# Fitting a helical minibinder to a sheet and a loop

How does a helical protein grip a surface that is part firm beta sheet and part loop? The site here mixes aromatic rings, methionines and histidines with exposed backbone, so a binder has to cover greasy patches without stranding polar groups. The target is glyoxalase/bleomycin resistance protein/dioxygenase:3-demethylubiquinone-9 3-methyltransferase, and the binder has 93 residues.

The target sequence: MQLANYLFFTTQCEAALDFYTRCGLGRVTALMRHGDHGVPLACEGMRGKVMHSRFEGPGLLFFASDNHDAEPMRGSAHMLILDNRATTDRLFTALADGGEITTHLAVQPWGSYYGKLTDRFGVQWMLDCLSQTAV

The starting binder: NNPFAVDIEEATPAQFKGMIIMLKFLLEMAREAEAEGDDLIMEAIVRRLLRQLLKALTGGAEEFKRQLEKNEDIIEILEKFIRYLQRQLKKVQ

All structures and binding effects here are computed, not measured, and may be mistaken. Each trial mutates the template, meaning the best binder so far. Residues belong to the binder unless marked as the target's.

## The helices and their flanking loops

Is F25Q a neutral change for predicted binding? F25, on helix 1, only grazes the target's M32 and H37. No, it's beneficial, and Q25 joins the template. The glutamine still brushes target M32, while M22 settles against target M51. Removing a bulky, underused ring may help its neighbors fit.

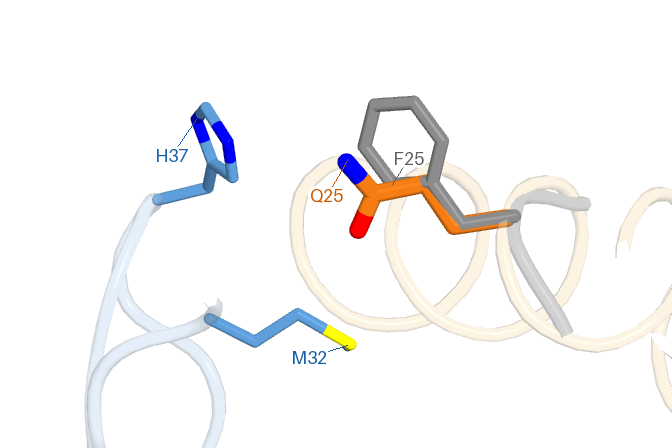
F25Q beside target M32 and H37, with the old side chain gray, the new one orange and target residues blue. These views use one predicted model apiece and draw its polar contacts as dashes; the text counts only contacts that most of the models share.

Up, down or flat: modelled binding after R48M, L49K and L53V? On helix 2, R48 hydrogen-bonds to target Y6, L49 rests on target M51 and H52, and L53 skims target V39 and P40. Down. The binder shifts, M48 keeps only packing against target Y6, and V53 meets target L41. K49 hydrogen-bonds to the target's Y6, S65 and M51 backbone, but that may not repay the cost of burying a charge.

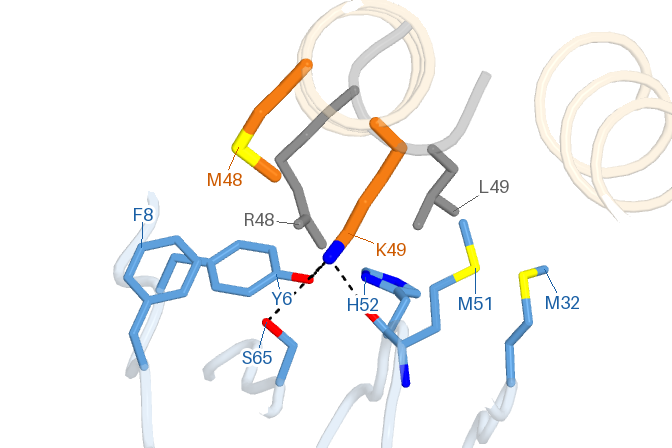
L49K and R48M with target Y6, F8, M32, M51, H52 and S65.

Which way does predicted affinity move with Q25M and L57Y? Q25 brushes target M32, and L57, just past helix 2, brushes target P40. Nowhere much. Y57 packs against that proline, but the binder's N-terminal loop loses contacts, perhaps cancelling the gain. M25 remains peripheral.

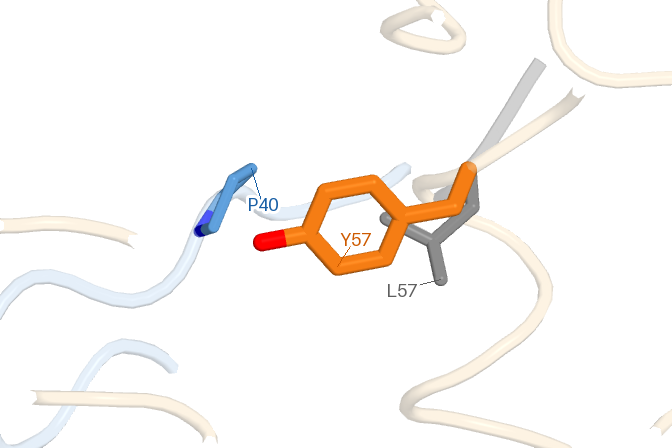
L57Y beside target P40.

Are N2Y, D39T and I45H neutral in the model? N2 hydrogen-bonds to the backbone of target A42, loop residue D39 grazes target Q2, and I45 on helix 2 lies against target Y6, H52 and F63. No, they're detrimental. Y2 loses the hydrogen bond and T39 has no lasting contact. H45 keeps the same partners, though a polar ring may suit this aromatic patch less well.

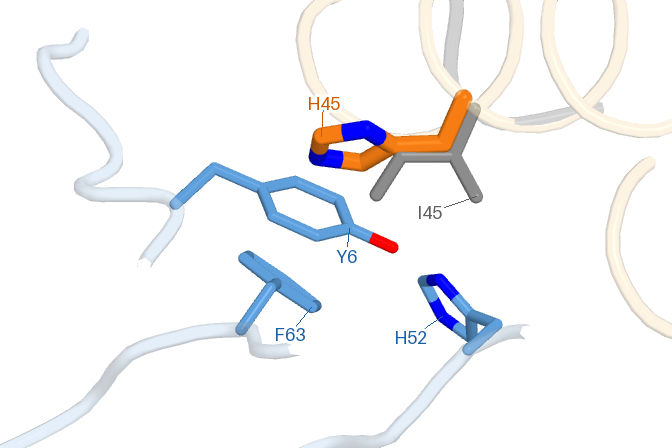
I45H against target Y6, H52 and F63.

## Helix 1 and the N-terminal loop

Is computed binding up, down or flat after A14S, where the alanine lightly touches target H37? Flat. Serine makes the same glancing contact, and its hydroxyl apparently finds nothing useful to do.

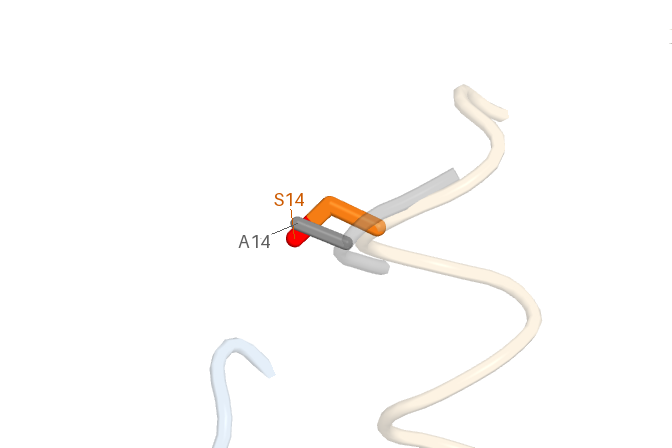
A14S, with no target residue near enough to draw.

Where does predicted affinity go with Q15E, L26R and D39E? The original residues just reach target G38, M32 and Q2, respectively. Sharply downward. No reliable binding arrangement emerges, so there are no contacts to explain the loss. An arginine beside the target's methionine is one suspect.

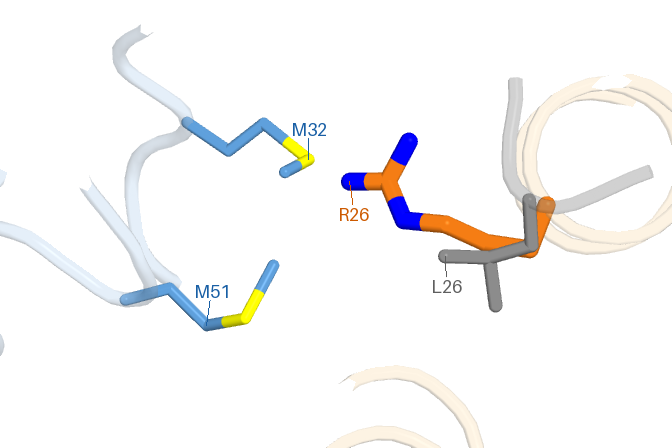
L26R near target M32 and M51.

Do G18L and D39N leave modelled binding unchanged? G18 sits close to target H37 and V39, while D39 grazes target Q2. No, they're very detrimental, and the model cannot place the binder with confidence. Leucine may crowd the target's loop where glycine leaves room, though D39N could also be responsible.

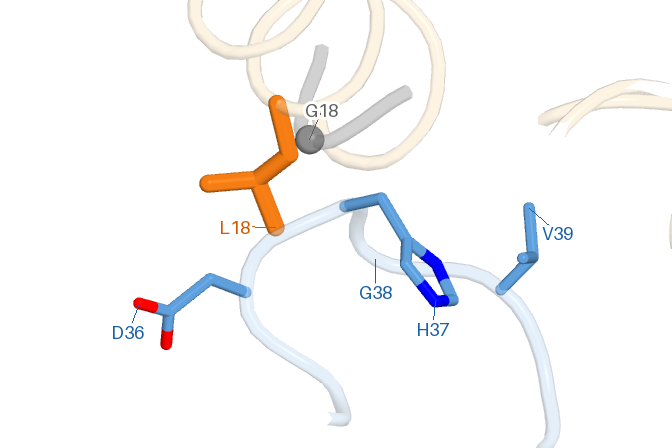
G18L beside target D36, H37, G38 and V39.

Up, down or flat: predicted binding after F4I, which replaces a loop phenylalanine lying against target E44? Flat. I4 keeps that contact and forms a backbone-to-backbone hydrogen bond with target L41, while N2 loses its bond to target A42. It looks like an even trade.

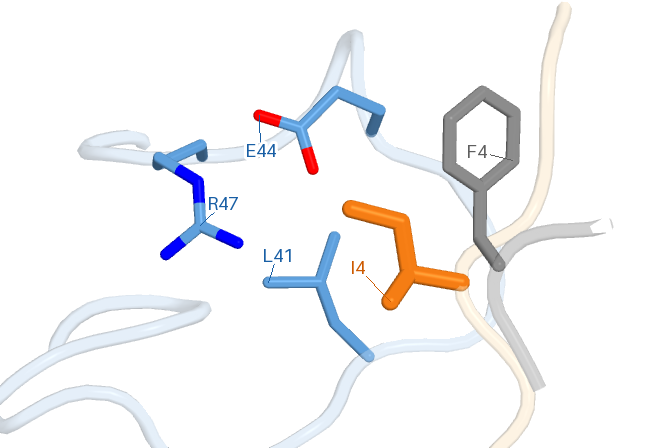
F4I with target L41, E44 and R47.

Which direction does computed affinity take with M22F and L53F? M22 nestles against target V39 and M51, and L53 skims target V39 and P40. Downward. F22 additionally reaches target M32 and F53 packs more closely, but M19 loses target P40 and A56 loses target L41. The rigid rings may wedge their neighbors away.

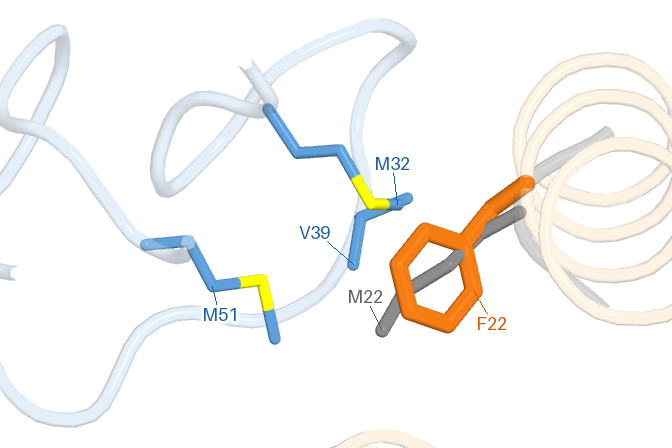
M22F among target M32, V39 and M51.

## Along helix 2

Are I41E, A56L and L57F neutral for predicted binding? I41 covers target Q2, A4 and F63, A56 tucks against target P40 and L41, and L57 grazes that proline. No, they're severely detrimental, leaving no trustworthy model of the complex. A charge on a largely nonpolar patch and extra bulk in alanine's snug spot are both plausible causes.

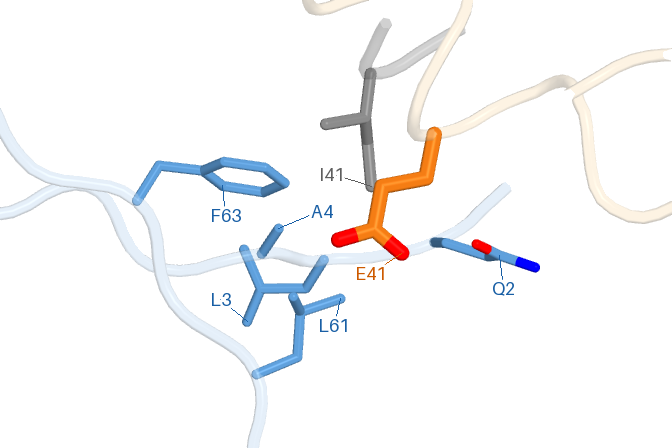
I41E with target Q2, L3, A4, L61 and F63.

Does modelled binding go up, down or stay flat after R48L and L57T? R48 hydrogen-bonds to target Y6, and L57 brushes target P40. It stays flat. Neither replacement holds a steady contact, though M19 picks up target V39. The arginine's hydrogen bond seems dispensable in this template.

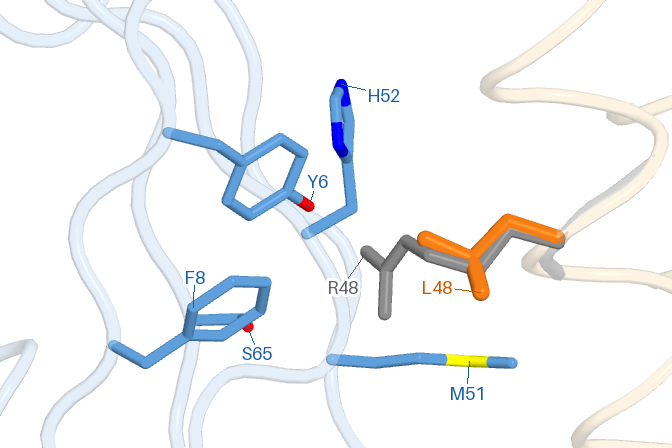
R48L near target Y6, F8, M51, H52 and S65.

Which way does predicted affinity move with Q52I and K55M? Q52 leans on target M51, and K55 just reaches target A42. Upward, and both mutations enter the template. The new residues keep the same partners, M19 gains target V39, and N2 and F4 lose contacts. Nonpolar side chains probably suit this greasy stretch better, though neither mutation is tested alone.

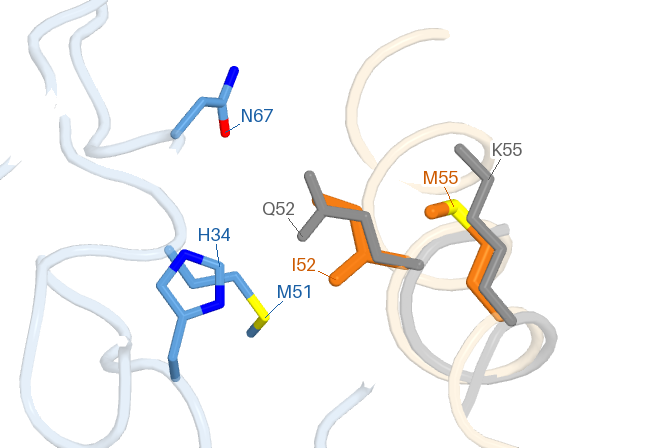
Q52I and K55M with target H34, M51 and N67.

Are L40D, A56S and L57V neutral in the calculation? L40 grazes target Q2, A56 fits against target P40 and L41, and L57 now packs on that proline. No, they're strongly detrimental. S56 adds a hydrogen bond to the backbone of target A42, V57 loosens its hold on the proline, and D40 stays marginal. These modest differences hardly explain so large a drop, although aspartate could destabilize helix 2.

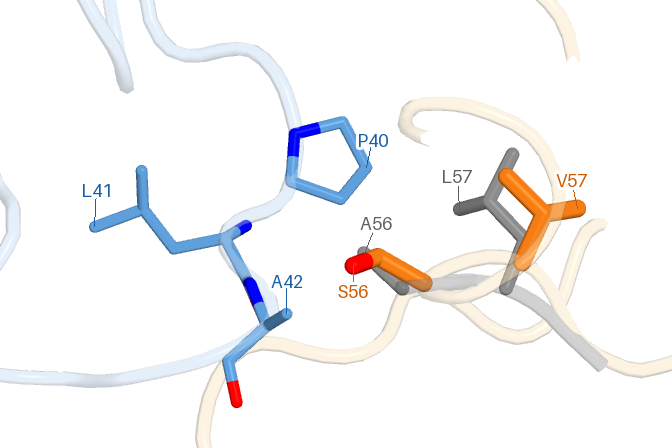
A56S and L57V beside target P40, L41 and A42.

## The rim and the aromatic patch

Up, down or flat: predicted binding after A14K, at the alanine that skims target H37? Flat. Lysine also brushes target G38, and A56 gains target A42, but the new charge probably stays mostly in water.

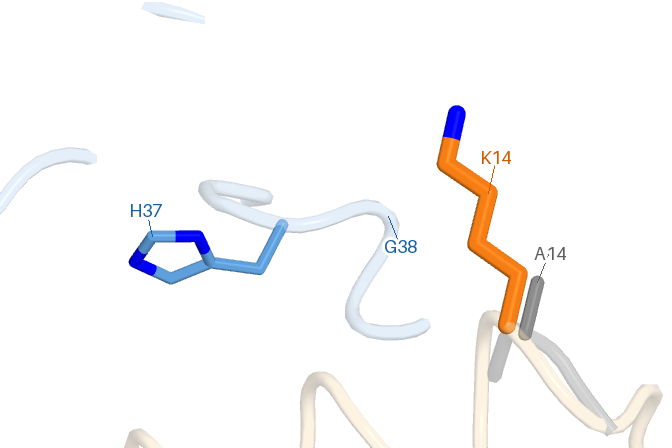
A14K near target H37 and G38.

Where does computed affinity go when A14K is paired with E9G? A14 grazes target H37, and loop residue E9 has no regular partner. It stays put. G9 makes no steady contact either, K14 again skims target H37 and G38, and M19 loses target V39. Both mutated positions seem too peripheral to matter much.

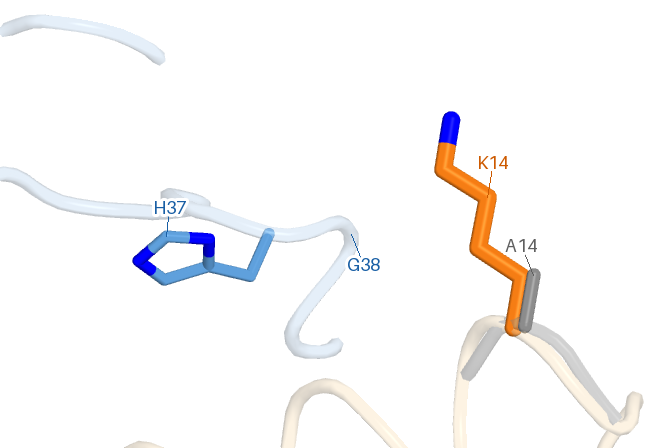
A14K, from the variant with E9G, beside target H37 and G38.

Are F4N, A14K and M22L together neutral for predicted binding? F4 now only brushes target L41 and A42, A14 grazes target H37, and M22 rests on target V39 and M51. No, they're beneficial, and all three join the template. L22 keeps target V39 but releases M51, Q25 packs against target M32, and N4 and K14 touch only lightly. Since A14K alone is neutral, the gain may come from leucine's compact fit or from removing an underused phenylalanine.

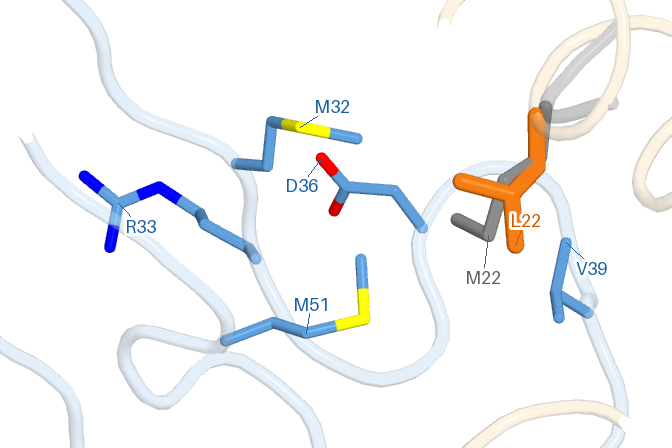
M22L with target M32, R33, D36, V39 and M51.

Is modelled binding up, down or flat after V6T, L40M and R48L? V6 rests on target P40 and L40 grazes target Q2. R48 now hydrogen-bonds to target Y6 and S65 and lies against target Y6 and F8. Far down, with no dependable placement of the binder. R48L was tolerated earlier, so either the arginine matters more in this template or the other mutations do the damage.

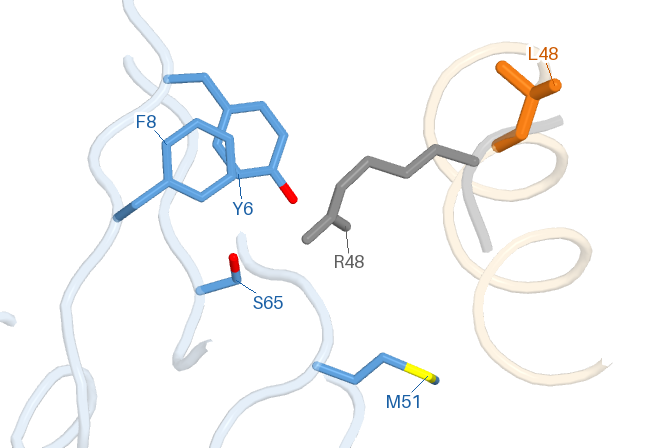
R48L near target Y6, F8, M51 and S65.

Which direction does predicted affinity move with P13E, L40E and K70R? L40 lightly touches target Q2, while P13 on helix 1 and K70 on helix 3 make no steady contact. Steeply downward, and the model finds no convincing complex. The original contacts offer little explanation. Every variant that changes L40 fares badly, hinting at a structural role, but each carries other mutations too.

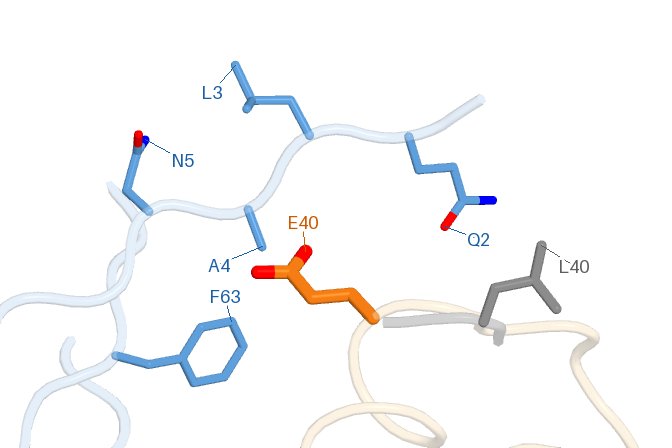
L40E, with the variant overlaid on the template's pose, near target Q2, L3, A4, N5 and F63.

## What this target wants

The best design carries F4N, A14K, M22L, F25Q, Q52I and K55M. It is predicted to bind far better than the starting binder, with a confidently modelled interface.

Its sequence: NNPNAVDIEEATPKQFKGMIILLKQLLEMAREAEAEGDDLIMEAIVRRLLRILLMALTGGAEEFKRQLEKNEDIIEILEKFIRYLQRQLKKVQ

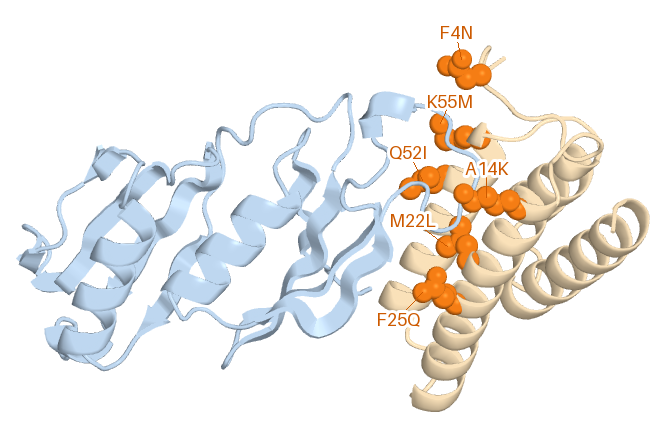
The final complex, with the target pale blue, the binder pale orange and side chains that differ from the start as orange spheres.

The predictions favor an aliphatic face on helix 2: I41 and I45 over target F63, and L49 and I52 against target M51, with methionine at nearby position 55. R48 supplies hydrogen bonds to target Y6 and S65, although an earlier template tolerates its loss.

Around the target's loop, they favor nonpolar side chains of modest size. V6, M19, A56 and L57 surround target P40, L22 meets target V39, and I21 rests on target H37. Glutamine does better than phenylalanine at position 25, while position 14 accepts alanine, serine or lysine.

The cautions are less certain because they come from combined mutations. The models argue against charged or polar residues at 41, 45 and 49, extra bulk at 18, 22, 53 and 56, and replacing D39 or L40. Throughout, a close nonpolar fit appears to count for more than an added hydrogen bond.